# Fitting a helical minibinder to a transposase sheet

The chemical problem at this site is how to cover a largely nonpolar stretch of β-sheet while accommodating the acidic side chains, lysines and tyrosine around it. Burying carbon is generally favorable, but a polar group that loses its water needs another partner. The target is an IS110 family transposase from Rickettsieae, possibly a single domain of it, and the binder is a 67-residue protein with four helices.

Target sequence: MSKPILGVDVSKLDLSIALLVDKKYYQTKIDNNQQGFKMFVRWLEKHDVTKVAACMEATGSYGKSFADFLYNNGHEVSVVNPSCINAFAKNVNSG

Starting binder: SLMEMVRELLEYVNRNGPSNSSLLRYAQERYGDRASIAMAGLILVLMKSGRFDDFVAAVEAAEEEEQ

The two are predicted to dock like this:
């Protein structure tokens, strides 16, 4: 049984979030603070989602709070190195 | 590794087009329990490369054509 899928693009002030559930993509942007994290919970509830598989980048300290929040709420979280993501993105069409 | 799975998913989409049902089936068949995290990595890469909106638009167009 596949989990709903979450991609998180971390910025200083906000988080851009993409959700894949039931073969459909949804997007939202939340503040990178506790108020935004509360909005995220309500957004998942709107889509009847309780647990996701999430991937986000390690962007200094800006992503730490949300990564910890996701982990503490029982989500699967994979954090990847920004240098690896940027190098990979540069080569995406060369293959 | 996660990035190897993401590379394979990108190559699949480039070769076969952005059909959501086909991509999800491919990921499930190839990665099993790791299909969800592989797809999460793909989404993140598309977001970081600025291609996610175009990807979603293409998927929606392909699904409309399949109807």
């Amino acid at each position: 049984m596949s989990k709903p899928i979450l991609g998180v693009d971390v910025s200083k002030l906000d988080l851009s979030i993409a959700l894949l559930v039931d073969k459909k993509y949804y997007q939202t942007k939340i503040d990178n603070n506790q108020q935004g994290f509360k909005m995220f919970v309500r957004w998942l509830e709107k889509h009847d989602v309780t647990k996701v598989a999430a991937c986000m980048e390690a962007t200094g300290s800006y992503g730490k709070s949300f990564a910890d929040f996701l982990y503490n709420n029982g989500h699967e979280v994979s954090v990847v190195n920004p240098s690896c993501i940027n190098a990979f993105a540069k080569n995406v069409n060369s293959g | 590794s996660l990035m190897e799975m993401v590379r394979e998913l990108l190559e699949y989409v480039n070769r076969n087009g952005p059909s959501n049902s086909s991509l999800l089936r491919y990921a499930q068949e190839r990665y099993g329990d790791r299909a969800s995290i592989a797809m999460a990595g793909l989404i993140l890469v598309l977001m970081k490369s600025g291609r996610f909106d175009d990807f979603v638009a293409a998927v929606e167009a392909a699904e409309e054509e399949e109807q």

Every structure and outcome here reflects a prediction model's view of the interface, not a laboratory measurement.

At the start, helix 3 of the binder lies across the sheet, helices 2 and 4 meet target Tyr25, and helix 1 rests against target Ile85 and Phe88. Each design is made from the baseline, meaning the best design so far.

## 1. I37M/L44M

With I37M/L44M, predicted binding is improved. In helix 3, binder Ile37 rests only on target Ser78, whereas Met37 also reaches Ala53, Ala54, Glu76 and Val77. Binder Met44 keeps the leucine's partners, target Cys55 and Met56. A longer, unbranched chain spanning two strands at position 37 is a plausible explanation, although the edits are not separated. Both enter the baseline.

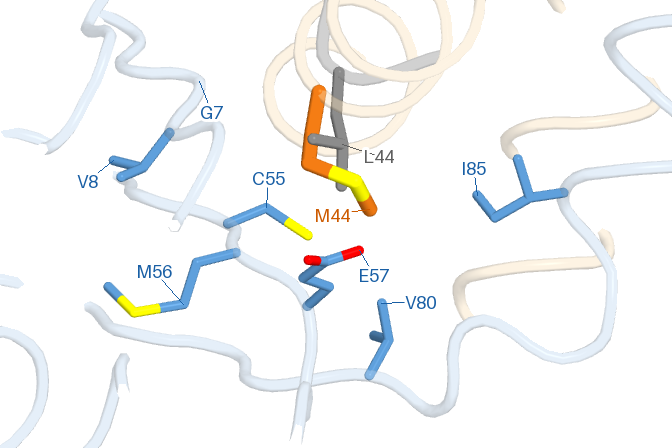
L44M near target Cys55, Met56 and Glu57, with the old side chain in gray, the new one in orange and target residues in blue. In every panel, a dashed line is a polar contact in that particular model; some don't hold up in repeat predictions, and the text doesn't count them.

## 2. A40M/F55L

The A40M/F55L design is predicted to bind far worse and is dropped. In the baseline, binder Ala40 sits against target Ala54 and Cys55, and binder Phe55, in helix 4, lies on target Tyr25. The variant cannot be placed reliably, so its contacts are unknown. Methionine may be too large where helix 3 approaches the sheet, and losing the aromatic ring may also matter.

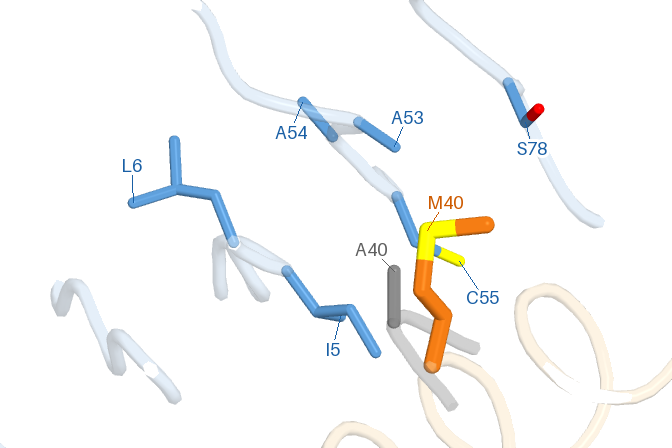
A40M with target Ile5, Ala54 and Cys55.

## 3. L10M/L24S/M47R

The modelled interaction gets much weaker with L10M/L24S/M47R, so the baseline stands. Binder Met47 covers target Gly7, Asp9 and Ser16 through Ala18. Arginine hydrogen-bonds to the target's Ser16 backbone and Gln27 but leaves Gly7 and Asp9, and those bonds may not repay the cost of partly burying a charge. Binder Met10 loosens the contact with target Phe88, while binder position 24 remains marginal.

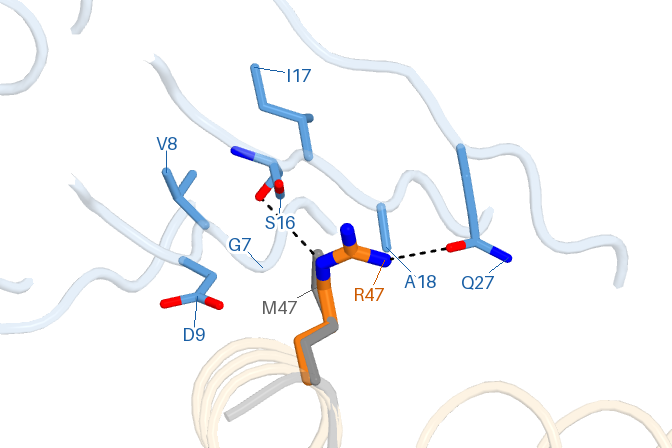
M47R among target Asp9, Ser16, Ala18 and Gln27.

## 4. A40G/F55M

A40G/F55M is expected to reduce affinity sharply and is not kept. Binder Gly40 only grazes the sheet where alanine's methyl group meets target Ala54 and Cys55, and binder Met55 loses the phenylalanine's contact with target Tyr25. Either loss could be responsible, and glycine may also make helix 3 less stable.

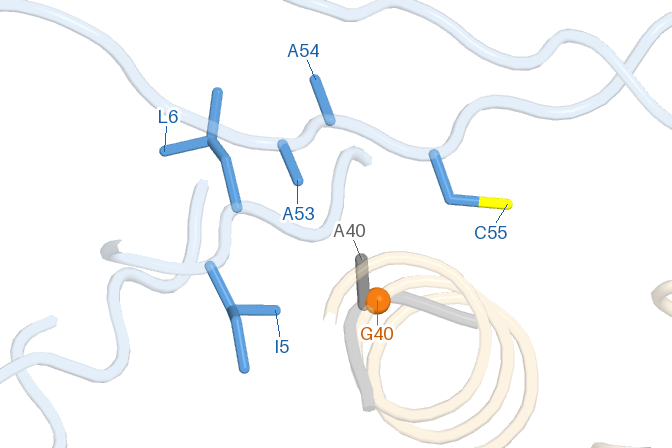
A40G beside target Ile5, Leu6, Ala54 and Cys55.

## 5. N20T/S21T/S36P/M47I

N20T/S21T/S36P/M47I is superior by the score and becomes the baseline. In helix 2, binder Thr20 gives up asparagine's hydrogen bonds to target Tyr25 and the Lys23 backbone, while binder Thr21 gains one to target Lys23. Binder Pro36 lies against target Lys3, where serine meets Ile5, and binder Ile47 retains only target Asp9 and Ala18. Proline may suit the early part of helix 3, and isoleucine keeps its site nonpolar, but no single edit can be credited.

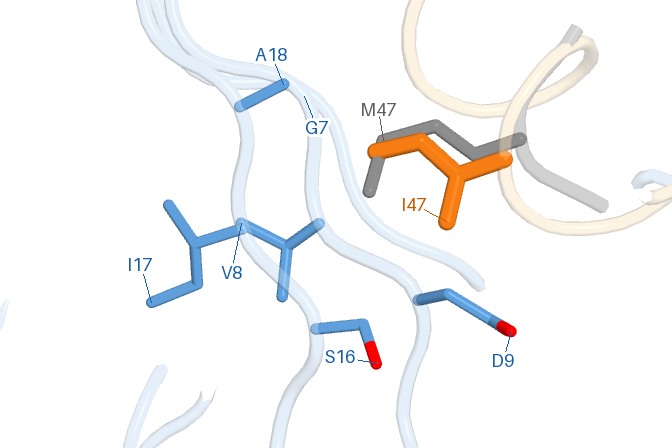
M47I over target Gly7, Asp9, Ser16 and Ala18.

## 6. L24M/P36W

Predicted binding is reduced by L24M/P36W, and neither edit is retained. Binder Trp36 adds target Met1 and Ile5 to proline's contact with Lys3, while binder Met24, like leucine, only brushes the surface. The added contacts do not explain the decline, though covering a potentially mobile chain end may be worth little.

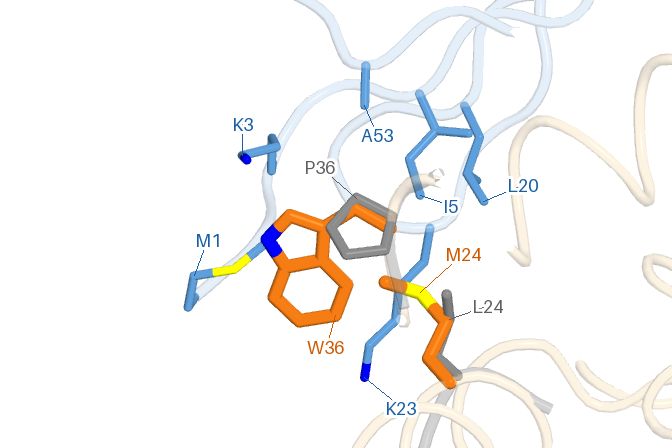
P36W and L24M near target Met1, Lys3, Ile5 and Leu20.

## 7. M39L/G41F/F52W

M39L/G41F/F52W gives a weaker modelled interaction and is set aside. Binder Leu39 keeps target Ile5 and adds Met1. Binder Phe41 reaches target Cys55, Val80 and Ile85, where glycine hardly makes contact. However, binder Trp52 loses target Gln27, and the hydrogen bonds from binder Asp53 and Thr21 disappear. The larger rings may win local packing at the expense of the fit elsewhere.

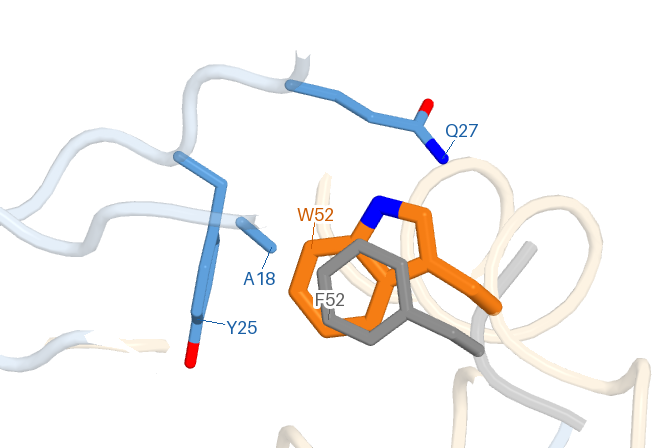
F52W against target Ala18, Tyr25 and Gln27.

## 8. S22Q/Q28E/V45Q

The S22Q/Q28E/V45Q design is predicted to bind better, and all three edits carry forward. Binder positions 22 and 28, in helix 2, have no lasting contact with the target before or after, and binder Gln45 rests on target Ile85 just as valine does. The contacts offer no explanation for the gain.

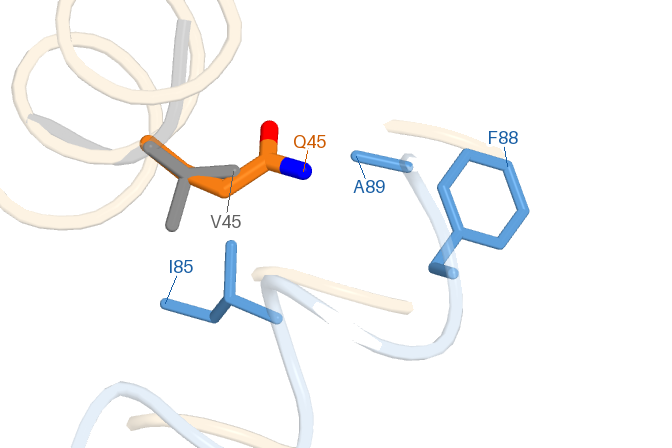
V45Q near target Ile85, Phe88 and Ala89.

## 9. P36L/M37V

P36L/M37V is inferior by the score, leaving the baseline in place. Binder Leu36 extends from target Lys3 to Met1, Ile5 and Ala53. Binder Val37, however, only skims target Ser78, giving up methionine's span across two strands. This fits the idea that reach matters at position 37, though a larger residue at 36 also accompanies the decline in design 6.

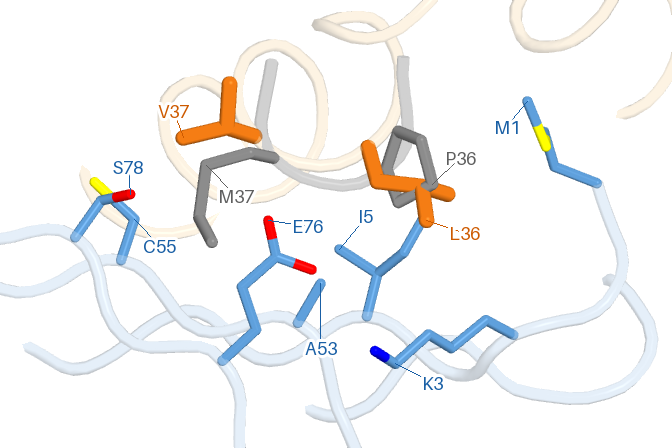
P36L and M37V with target Lys3, Ala53, Glu76 and Ser78.

## 10. G41A/M44I

With G41A/M44I, predicted binding is greatly reduced, and the pair is discarded. Binder Ile44 keeps target Gly7 and Cys55 but loses Met56, and binder Ala41 lacks even glycine's faint contact with target Cys55. The whole binder shifts, separating its Pro36 from target Lys3 and its Met37 from target Ala53. A β-branch at 44 or an added methyl at 41 may change how helix 3 seats.

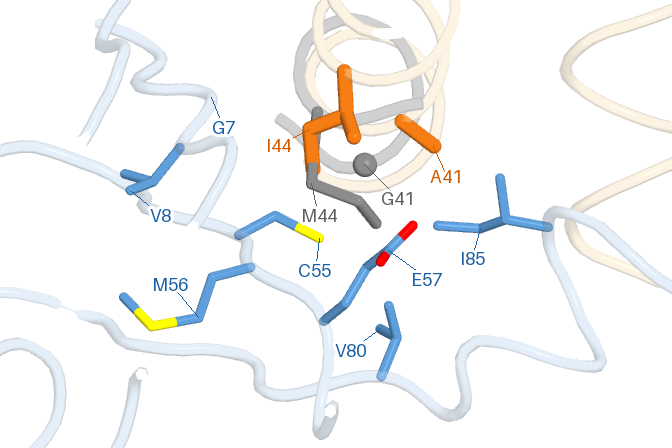
M44I and G41A near target Gly7, Cys55, Met56 and Val80.

## 11. E4D/L10E

E4D/L10E leaves predicted binding essentially unchanged and is not adopted. In helix 1, binder position 4 stays clear of the target with either acid, and binder Glu10 gives up leucine's contact with target Phe88. That hydrophobic contact therefore seems to contribute little.

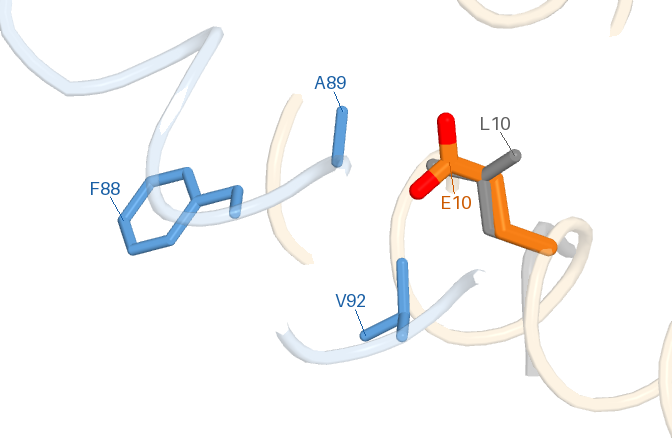
L10E beside target Phe88, Ala89 and Val92.

## 12. L10E/T21A/Q45N/V56A

The modelled interaction is about as strong with L10E/T21A/Q45N/V56A, so the baseline stays. In order, these edits remove packing on target Phe88, a hydrogen bond to Lys23, and packing on Ile85 and Tyr25. That all can go together suggests that these particular contacts are secondary.

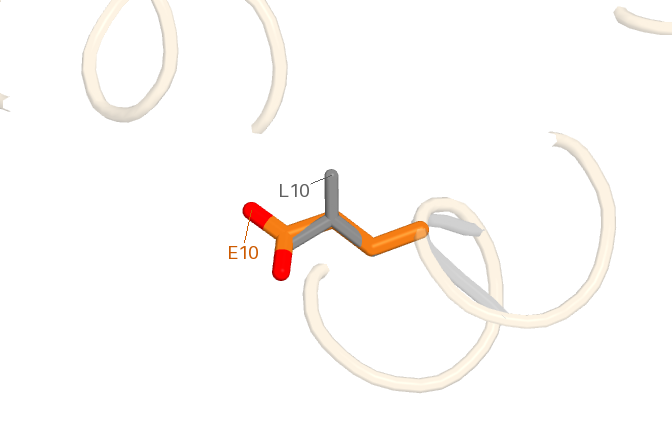
L10E, with the old binder laid onto the new pose and no target residue near enough to draw.

## 13. A35M/A40M/I43V/K48H

A35M/A40M/I43V/K48H is far inferior by the score and is rejected. No dependable binding arrangement emerges, so only the old contacts can guide us. Binder Ala35 has no steady partner, binder Ile43 meets target Gly7 and Tyr25, and binder Lys48 forms a salt bridge with target Glu57 that a mostly neutral histidine would struggle to keep. Both designs containing Met40 lack a reliable pose, which points toward crowding there without isolating it.

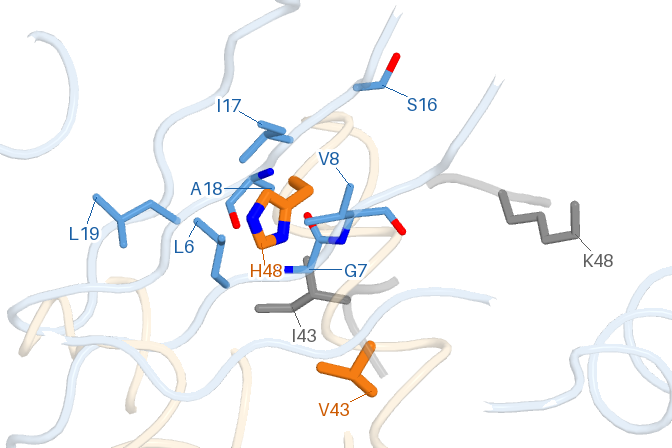
K48H and I43V, laid onto the earlier design's pose, near target Gly7, Val8, Ser16 and Ala18.

## 14. L10Q/A35Y/I47K/K48E

L10Q/A35Y/I47K/K48E is expected to reduce affinity and goes no further. Binder Glu48 replaces the salt bridge to target Glu57 with a nearby like charge, a likely source of repulsion. Binder Lys47 leaves target Asp9 and hydrogen-bonds to Gln27, much as arginine does in design 3. Binder Gln10 loses target Phe88, and binder Tyr35 only grazes the target's N-terminal segment.

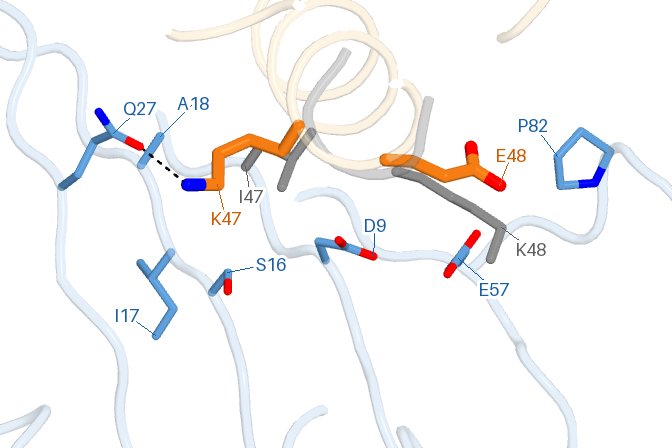
I47K and K48E among target Asp9, Ala18, Gln27 and Glu57.

## 15. E8Q/G17K

The modelled interaction gets stronger with E8Q/G17K, which becomes the baseline. Neither binder position, 8 in helix 1 or 17 in the following loop, contacts the target steadily before or after. Elsewhere, binder Thr20 gains a hydrogen bond to target Tyr25, and binder Ile43 trades target Tyr25 for Leu20, while contacts with target Phe88 and Ile17 lapse. The effect is presumably indirect, perhaps through loop shape or net charge.

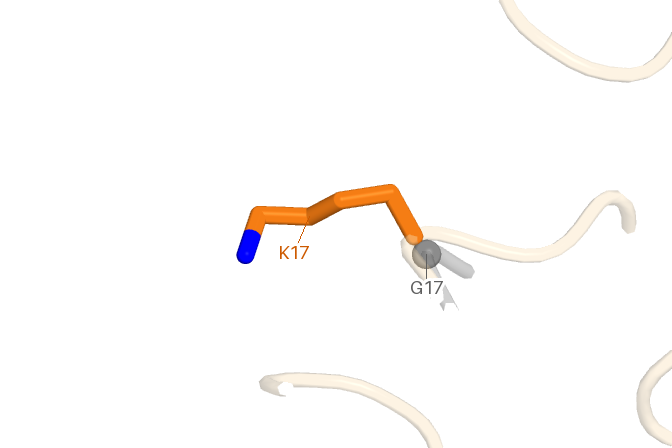
G17K, with no target residue close enough to draw.

## 16. L2N/M37H/M44N/F52W

The L2N/M37H/M44N/F52W design is predicted to bind much worse and is dropped. Binder Met44 lies against target Cys55, Met56, Glu57 and Val80, whereas the short, polar asparagine scarcely reaches the sheet. Binder Asn2 loosens from target Val80, and binder His37 loses target Ala54. Binder Trp52 keeps its partners, but the neighboring Asp53 again loses its hydrogen bond to target Gln27. Poorer nonpolar coverage is the likely cost.

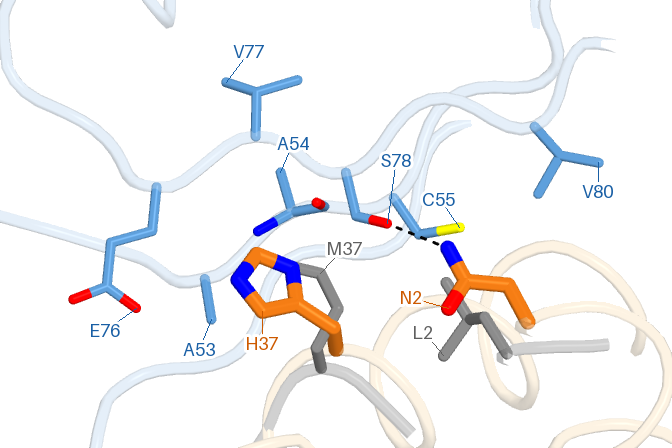
M37H and L2N near target Ala54, Glu76, Ser78 and Val80.

## 17. G41Y/F55V/E63Y

Predicted binding is strongly reduced with G41Y/F55V/E63Y, and the baseline holds. Binder Tyr41 gains packing on target Cys55 and Val80, and binder Tyr63 settles against target Lys23. Meanwhile, target Tyr25 loses both its contact with binder position 55 and its hydrogen bond from binder Thr20, and binder Met3 leaves target Val80 and Ile85. Bulk at 41 may displace helix 1, while valine appears to be a poor substitute for the ring at 55.

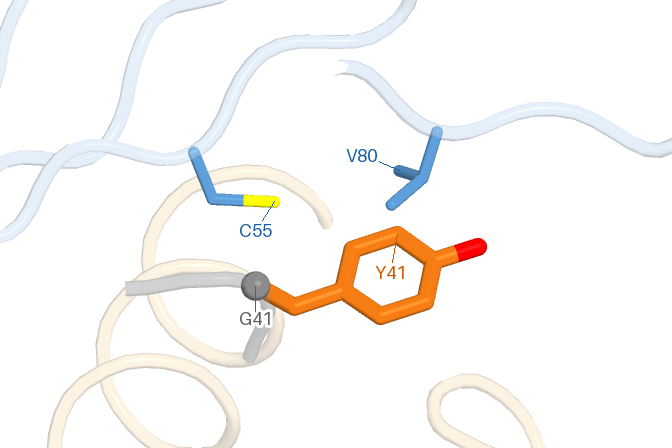
G41Y beside target Cys55 and Val80.

## What this target wants from a binder

Design 15 is the best overall and is predicted to bind far better than the start. It carries E8Q/G17K/N20T/S21T/S22Q/Q28E/S36P/I37M/L44M/V45Q/M47I.

Final binder: SLMEMVRQLLEYVNRNKPSTTQLLRYAEERYGDRAPMAMAGLIMQLIKSGRFDDFVAAVEAAEEEEQ

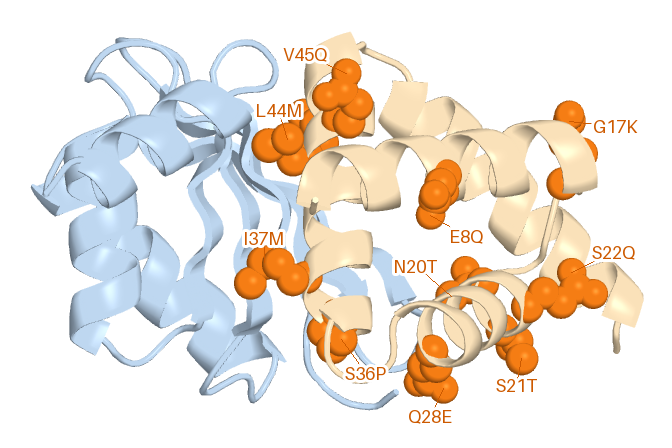
The final complex, with the target in pale blue, the binder in pale orange and side chains that differ from the start as orange spheres.

Every design combines edits, so preferences at single positions are inferences. The predictions favor a mostly nonpolar helix 3 seated close to the sheet. That means flexible methionines at binder positions 37 and 44, alanine at 40, glycine at 41 and an uncharged, hydrophobic residue such as isoleucine at 47. Proline suits binder position 36, and binder Lys48 supplies a positive charge for target Glu57.

On helix 4, the predictions favor phenylalanines at 52 and 55 against target Tyr25, with binder Asp53 hydrogen-bonded to target Gln27. The contacts made by binder positions 10, 21, 45 and 56 appear more dispensable.

On the binder, the predictions argue against bulk at 36, 40 and 41, glycine at 40, short β-branched or polar replacements at 37 and 44, a positive charge at 47, an acid at 48, tryptophan at 52 and loss of the ring at 55. They favor preserving the close fit along the sheet over adding contacts at its edges.